# A nanobody against a YwqK family antitoxin

The target is a toxin-antitoxin system YwqK family antitoxin from Campylobacterales.

Target sequence: MLKKIVNVAMVLSVCLSIGYAKPLKECKSERDRLNGCVEQRYYDDDRRKLQVETPYKNGKINGVKKVYYESGQLSRETLFENGKANGIMKEYYESGQLSRETLFENGKTNGVVKSYYKSGQLEEEVTYENDKVNGVRKEYYESGKLKKEILYEYDRTITRKEYDESGKLIKSQQNK

Starting nanobody, numbered sequentially: EVQLVESGGGLVQAGGSLRLSCVASGITISNSYMAWYRQPPGNERDWVATILGSHPFYADSVKGRFTVSRDNAKNTLYLQMNSLEPEDTATYYCWDFLSEIWGQGTLVTVSS

Predicted structure:
Amino acid sequence: MLKKIVNVAMVLSVCLSIGYAKPLKECKSERDRLNGCVEQRYYDDDRRKLQVETPYKNGKINGVKKVYYESGQLSRETLFENGKANGIMKEYYESGQLSRETLFENGKTNGVVKSYYKSGQLEEEVTYENDKVNGVRKEYYESGKLKKEILYEYDRTITRKEYDESGKLIKSQQNK
Amino acid sequence: EVQLVESGGGLVQAGGSLRLSCVASGITISNSYMAWYRQPPGNERDWVATILGSHPFYADSVKGRFTVSRDNAKNTLYLQMNSLEPEDTATYYCWDFLSEIWGQGTLVTVSS
Repeated sequence: MLKKIVNVAMVLSVCLSIGYAKPLKECKSERDRLNGCVEQRYYDDDRRKLQVETPYKNGKINGVKKVYYESGQLSRETLFENGKANGIMKEYYESGQLSRETLFENGKTNGVVKSYYKSGQLEEEVTYENDKVNGVRKEYYESGKLKKEILYEYDRTITRKEYDESGKLIKSQQNK
Repeated sequence: EVQLVESGGGLVQAGGSLRLSCVASGITISNSYMAWYRQPPGNERDWVATILGSHPFYADSVKGRFTVSRDNAKNTLYLQMNSLEPEDTATYYCWDFLSEIWGQGTLVTVSS
């Protein structure tokens, strides 16, 4: 059986190719939430500015939940299965550039969280295991040069190294 | 029924400090994915800081000056803002991933 990482990739591909799937009807009742529907929330009373679109099946959030800026640009999309986030959540700047990717596994952060500058350059990577920071955190200058490298054991900082933009080590610390 | 209520905004001189609060009800905020956003006058809402589990993330413009934290006993998310600049003037919003609710916002005005 394929690993969770592969499942995340397949989920993203399915989301991008759903152009052939019929839109779910809007949720009007709990019966609809059992059979499959989307709940919509708007910025305005005239329902012209969609804010959140939440898919339901079997009475629980199930499918790709989408959140929008008031401009109509996509702000966030998250795959849910049986009421829990399970796959990649992507967040975007209003420009449409990716701002963060978070991997959820059965409602918990589990994997590398990546954050990006508005330029598209990688800003930060943080490794999670079951909602706790466990492993390496890296931060980068917008130039792409390493700024910080921090080792964690279950939310506890073990080592910290920091660099200036020329690449010079300016802080080195080891906690016991 | 989930609610988020921000408070602590106001007028402050440049170089000053404020602490914003976001009191949650209807959810338990420990280990939640929560964030602070801000909307400067006439501009779009920008991300400020996130707390994901125990780990904070910050926009580059606020690193070293702002600190996000939680008080689980009070079910409250905080944003400590130090060394405030006029460019920090905005309405600040709290957001919770699980509830997907925004607060109503609290206005921060930083005068030069």

All structures and outcomes here are computed predictions, and real binding may differ.

## The binding loops and the target's strands

What happens on changing binder glycine 53 to aspartate and phenylalanine 97 to leucine? Gly53 grazes target Asp131, while Phe97 lies against target Arg76, Thr78, Phe80, Met89 and Phe104.

Prediction: A large loss, with no reliable placement of the binder. Repulsion from Asp131 or removal of the ring could be responsible.

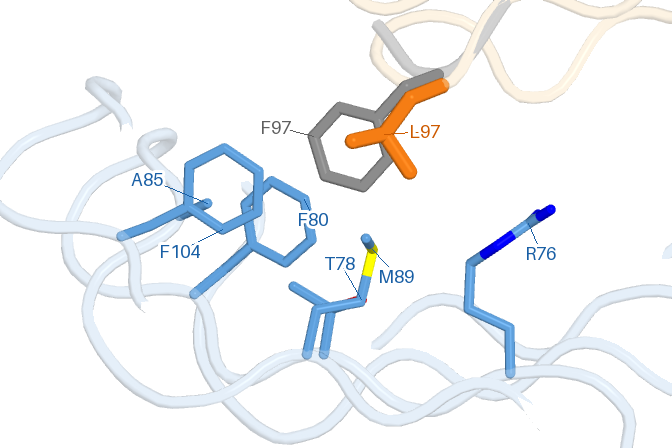
Phenylalanine 97 to leucine, overlaid on the parent's pose near target Phe80 and Phe104, with the old side chain gray, the new orange and the target blue. These views use one predicted model apiece and draw its polar contacts as dashes; the text counts only contacts that most of the models share.

What about leucine 52 to serine with phenylalanine 97 to tryptophan? Leu52 touches target Val113 and Tyr128, and its backbone hydrogen-bonds to the latter. Phe97 occupies the patch around target Phe80.

Prediction: The calculation strongly disfavors this variant and finds no dependable pose. Either hydrophobic contact may be disturbed.

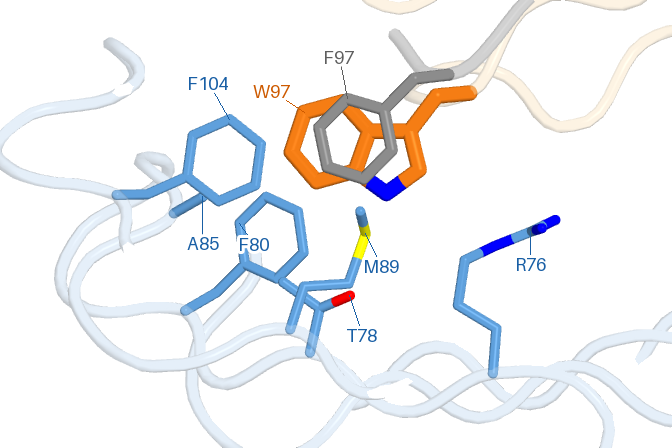
Phenylalanine 97 to tryptophan beside target Phe80, Met89 and Phe104.

How does phenylalanine 57 to leucine fare alone? The ring rests on target Val113, Glu124, Val126 and Tyr128.

Prediction: This is a poorer predicted binder, and its placement is uncertain. Leucine probably covers this surface less well than a flat ring.

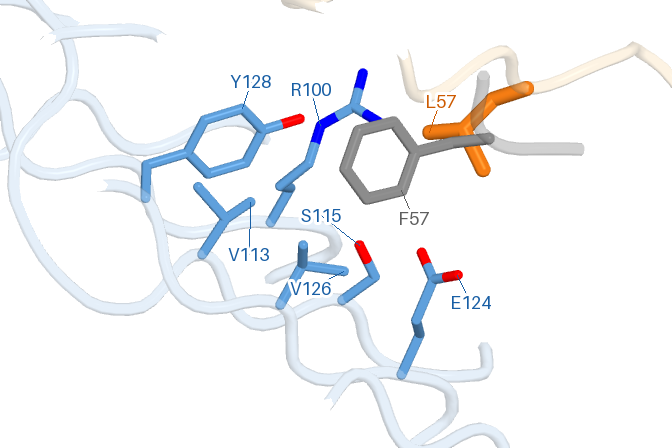
Phenylalanine 57 to leucine near target Val113, Val126 and Tyr128.

What follows from tyrosine 33 to phenylalanine plus leucine 52 to glycine? Tyr33 touches target Met89 and hydrogen-bonds to target Glu91 and Arg100. Leu52 meets target Val113 and Tyr128.

Prediction: The pair is predicted to be very damaging, leaving no trustworthy complex. The missing hydroxyl, the missing leucine side chain or both may matter.

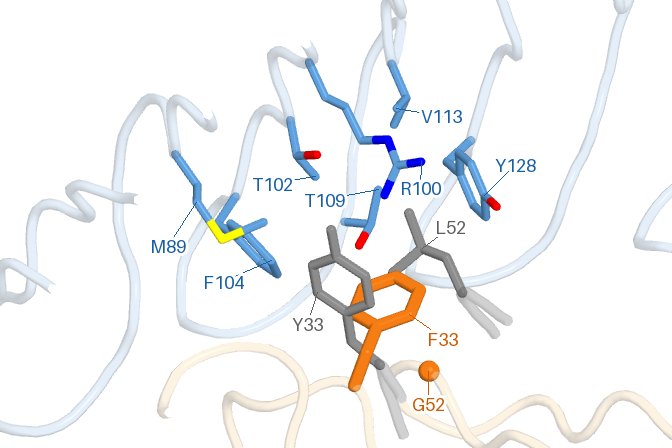
Tyrosine 33 to phenylalanine and leucine 52 to glycine, with target Met89, Arg100 and Tyr128.

## The CDR1 edge and the surface around target Val113

Does threonine 28 to aspartate matter? This binder residue in CDR1 has no consistent target contact.

Prediction: A gain, and the variant becomes the parent sequence. Asp28 also lacks a steady partner. Binder His55 now touches target Glu124, and binder Lys63 loses its salt bridge to target Glu139, but neither shift clearly explains the result.

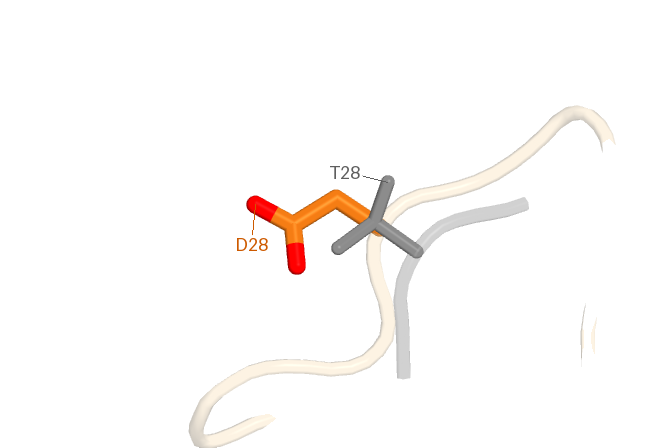
Threonine 28 to aspartate, with no target residue close enough to draw.

What comes of phenylalanine 57 to tyrosine with glutamate 100 to aspartate? Phe57 now contacts target Arg100, Val113, Glu124 and Val126. Binder Glu100 forms salt bridges with target Lys65 and Arg76.

Prediction: The pair is tolerated with little change, and the parent sequence stays. Tyr57 touches target Arg100 and hydrogen-bonds to target Tyr128, while Asp100 pairs with target Arg41 and Lys65. New polar contacts may offset lost packing.

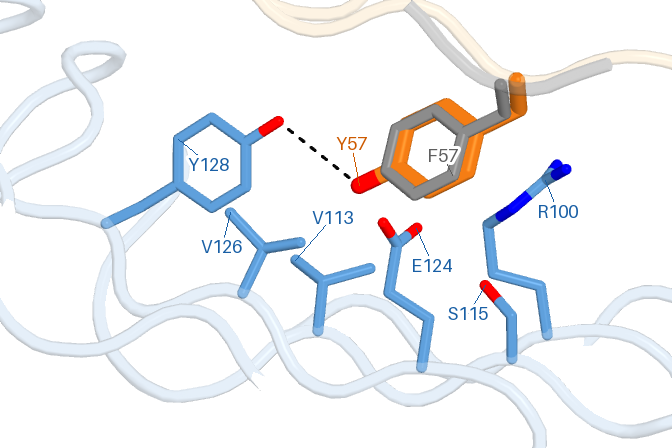
Phenylalanine 57 to tyrosine near target Arg100 and Tyr128.

What does asparagine 31 to glycine do? Asn31 only brushes target Asp131.

Prediction: A loss. Gly31 still brushes Asp131, and binder Leu52 and Leu98 gain contacts with target Val113 and Phe80, respectively. The contacts do not explain the loss, though glycine might loosen the loop.

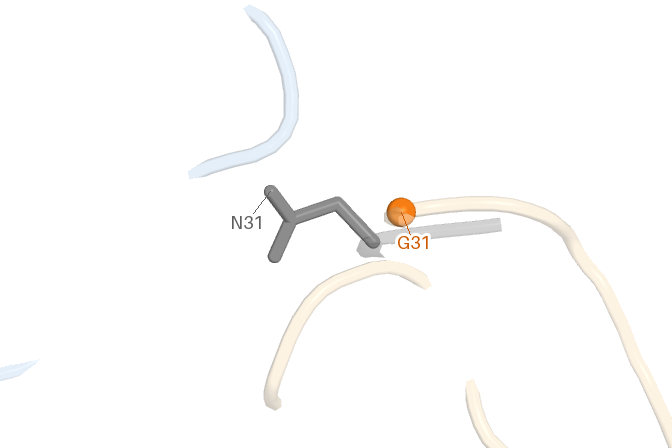
Asparagine 31 to glycine, with no target residue near enough to show.

How do phenylalanine 57 to tryptophan and leucine 98 to glutamine combine? Phe57 sits against target Arg100, Val113, Glu124 and Val126, whereas Leu98 has no regular partner.

Prediction: The calculation favors the pair, and both enter the parent sequence. Trp57 lies against target Arg100, Val113 and Tyr128 and hydrogen-bonds to Glu124. Gln98 makes no steady contact, and binder Phe97 loses target Arg76. A broad ring with a hydrogen-bond donor plausibly suits this mixed surface, although neither substitution is isolated.

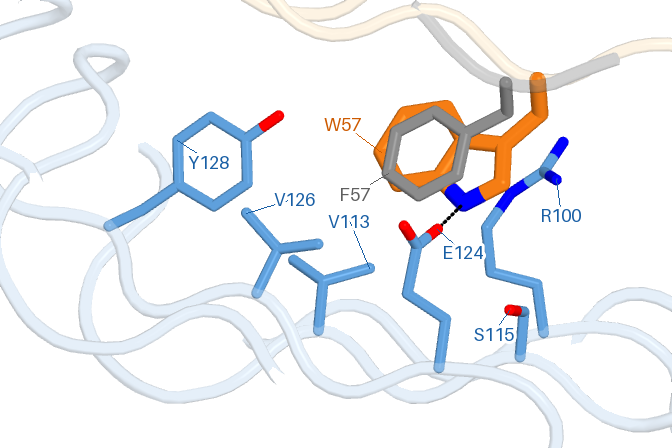
Phenylalanine 57 to tryptophan among target Arg100, Val113, Glu124 and Tyr128.

## The aromatic contacts

What results from tyrosine 33 to phenylalanine with phenylalanine 97 to tryptophan? Tyr33 hydrogen-bonds to target Glu91 and Arg100. Phe97 touches target Thr78, Phe80, Ala85, Met89 and Phe104.

Prediction: A much poorer predicted binder. Trp97 keeps those neighbors, but Phe33 rests on target Met89 and Glu91 without hydrogen bonds, and binder Trp57 loses target Tyr128. Depriving charged residues of a hydroxyl partner may be costly.

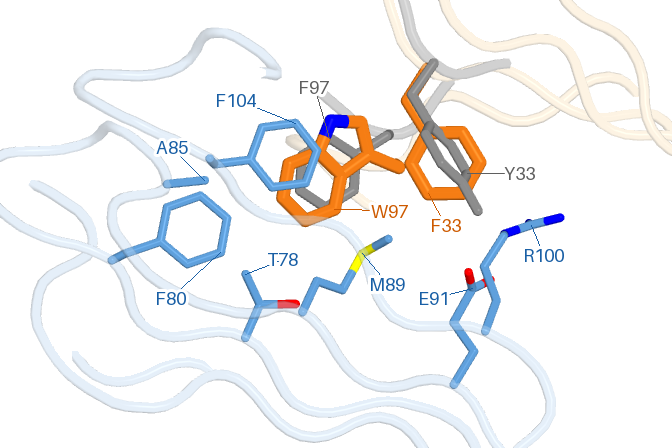
Tyrosine 33 to phenylalanine and phenylalanine 97 to tryptophan, with target Phe80, Glu91 and Arg100.

What about histidine 55 to asparagine with phenylalanine 97 to tyrosine? His55 contacts target Glu124, Val126 and Arg137, hydrogen-bonding to the glutamate. Phe97 covers the patch around target Phe80.

Prediction: A large loss, with no convincing pose. Asparagine may pack too little, or the tyrosine hydroxyl may fit poorly in a mostly nonpolar site.

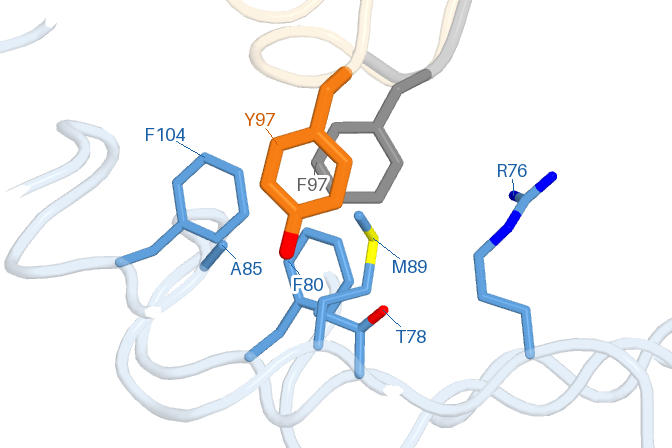
Phenylalanine 97 to tyrosine beside target Phe80, Ala85 and Phe104.

How does tryptophan 57 to asparagine fare? Trp57 touches target Arg100, Val113 and Tyr128 and hydrogen-bonds to target Glu124.

Prediction: This is strongly disfavored. Asn57 keeps the hydrogen bond but loses the packing, suggesting that the bond alone cannot replace the ring.

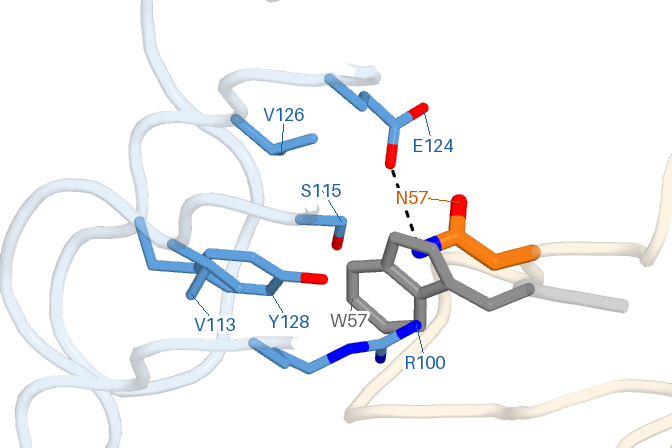
Tryptophan 57 to asparagine near target Val113, Glu124 and Tyr128.

What follows from leucine 52 to threonine with tryptophan 57 to phenylalanine? Leu52 now touches target Thr109 and Tyr128, while Trp57 spans target Arg100, Val113, Glu124 and Tyr128.

Prediction: Modelled binding is about level, so neither is kept. Thr52 retains the Tyr128 contacts and hydrogen-bonds to Thr109. Phe57 meets target Arg100, Val113, Ser115, Glu124 and Val126. Binder Tyr33 gains target Thr102 and Phe104, so gains and losses may balance.

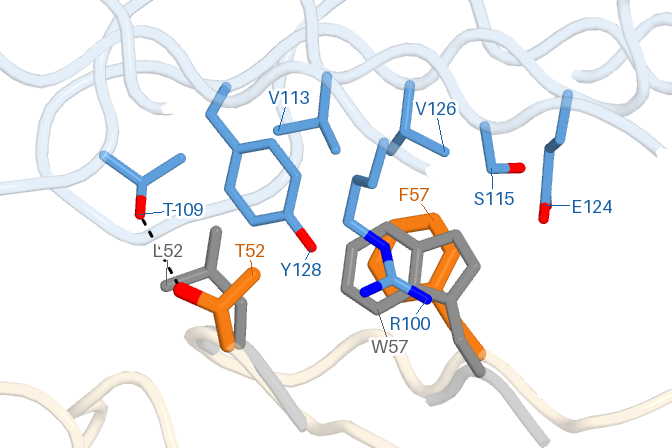
Leucine 52 to threonine and tryptophan 57 to phenylalanine, with target Thr109, Val113 and Tyr128.

What happens with tryptophan 57 to glutamate and tryptophan 95 to tyrosine? Trp57 covers target Val113 and bonds to target Glu124. Trp95 leans on target Arg76.

Prediction: The pair is very damaging, and the binder cannot be placed reliably. Replacing a ring with an acid near Glu124 is a plausible cause, though Tyr95 may contribute.

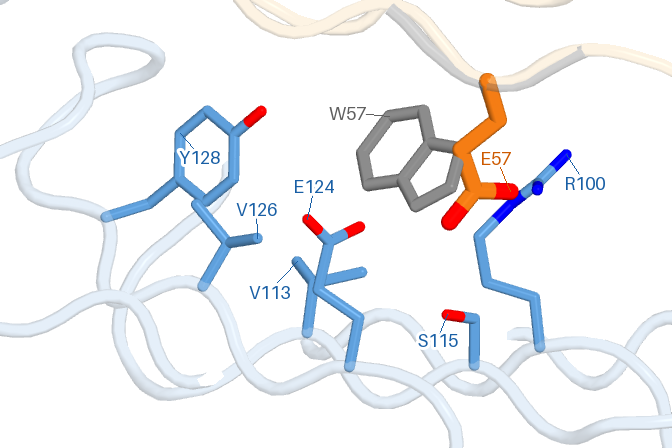
Tryptophan 57 to glutamate, overlaid on the parent's pose near target Arg100 and Glu124.

What does phenylalanine 97 to tryptophan do alone? Phe97 contacts target Thr78, Phe80, Ala85, Met89 and Phe104.

Prediction: A loss. Trp97 misses Thr78, binder Trp57 loses target Tyr128, and binder Glu100 loses its salt bridge to target Arg76. The larger ring may shift the binder. The loss is greater when Phe33 accompanies it on this same parent sequence, which supports a role for the Tyr33 hydroxyl.

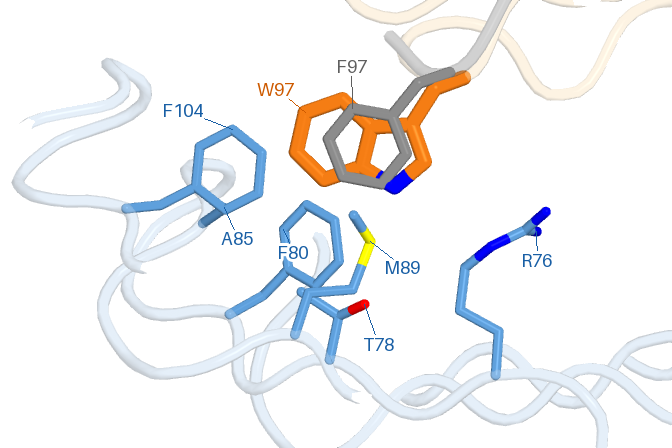
Phenylalanine 97 to tryptophan beside target Thr78, Phe80 and Phe104.

## Charged patches and the site at target Tyr128

How do asparagine 31 to histidine and glutamate 100 to aspartate combine? Asn31 skims target Asp131 and Lys132. Binder Glu100 pairs with target Lys65 and Arg76.

Prediction: This better predicted binder becomes the parent sequence. His31 rests against Lys132, and Asp100 keeps only the Lys65 salt bridge. The added packing may help, but the credit cannot be divided.

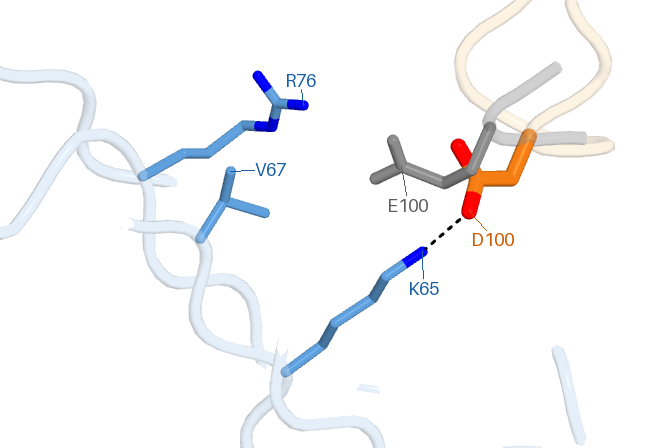
Glutamate 100 to aspartate near target Lys65 and Arg76.

What comes of leucine 52 to valine with tryptophan 95 to glutamate? Leu52 touches target Thr109 and Tyr128, and Trp95 touches target Arg76.

Prediction: The calculation disfavors this variant. Val52 preserves leucine's contacts and Glu95 forms a salt bridge with Arg76, but binder Phe97 loses target Thr78, Phe80 and Ala85. Trp95 may help hold that nearby ring in place.

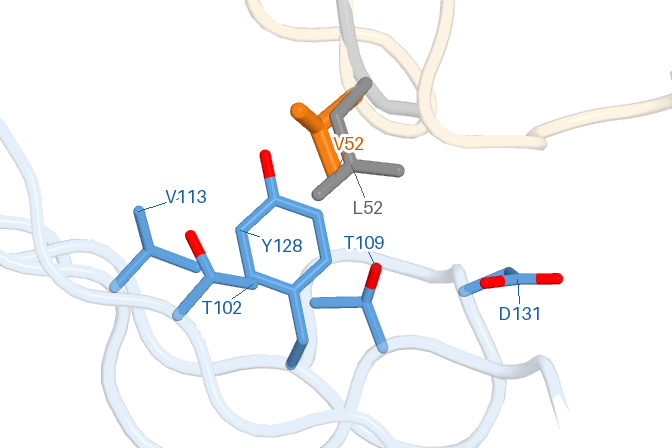
Leucine 52 to valine near target Thr109 and Tyr128.

What about histidine 31 to lysine with leucine 52 to glutamate? His31 lies against target Lys132, and Leu52 against target Thr109 and Tyr128.

Prediction: A large loss. Lys31 merely grazes target Asp131. Glu52 hydrogen-bonds to target Thr102 and touches target Val113 and Tyr128, while binder Trp57 loses its bond to target Glu124. Repulsion from Lys132 or a partly buried acid could be responsible.

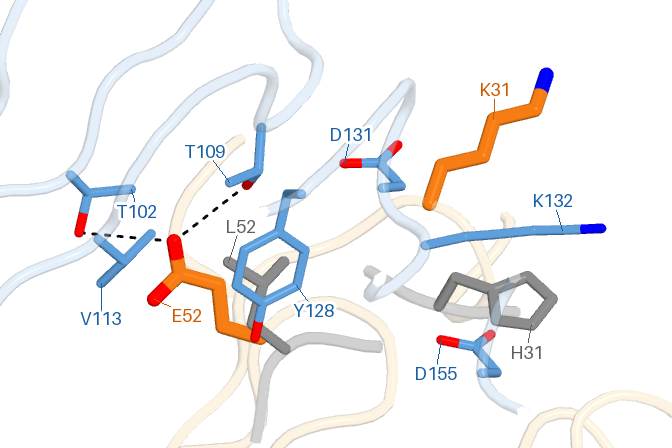
Histidine 31 to lysine and leucine 52 to glutamate, with target Thr102, Tyr128 and Lys132.

## The whole interface

The best design, a far better predicted binder than the start, carries Asp28, His31, Trp57, Gln98 and Asp100.

Final sequence: EVQLVESGGGLVQAGGSLRLSCVASGIDISHSYMAWYRQPPGNERDWVATILGSHPWYADSVKGRFTVSRDNAKNTLYLQMNSLEPEDTATYYCWDFQSDIWGQGTLVTVSS

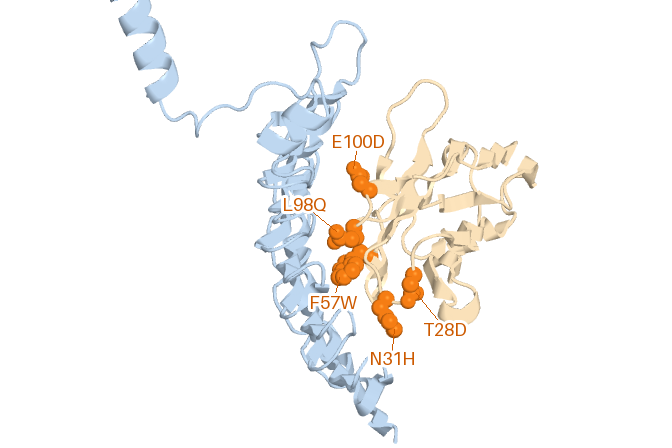
The final complex, with the target pale blue, the binder pale orange and substituted side chains as orange spheres.

The predictions favor an aromatic core in the binder. Position 97 prefers phenylalanine against target Phe80, Met89 and Phe104. Position 57 needs a ring over target Val113, with tryptophan also bonding to target Glu124. Tyr33 supplies a hydroxyl to target Glu91 and Arg100.

Evidence for the surrounding positions comes mostly from paired substitutions and is less certain. It supports keeping binder His55 and Trp95, leucine or perhaps threonine at 52, histidine at 31, and an acid at 100 facing target Lys65. Asp28 is favored on its own despite lacking a steady contact.

The calculations argue against removing the ring at 57, enlarging it at 97, dropping the hydroxyl at 33 or placing glycine at 31. More tentatively, they disfavor tiny or acidic residues at 52.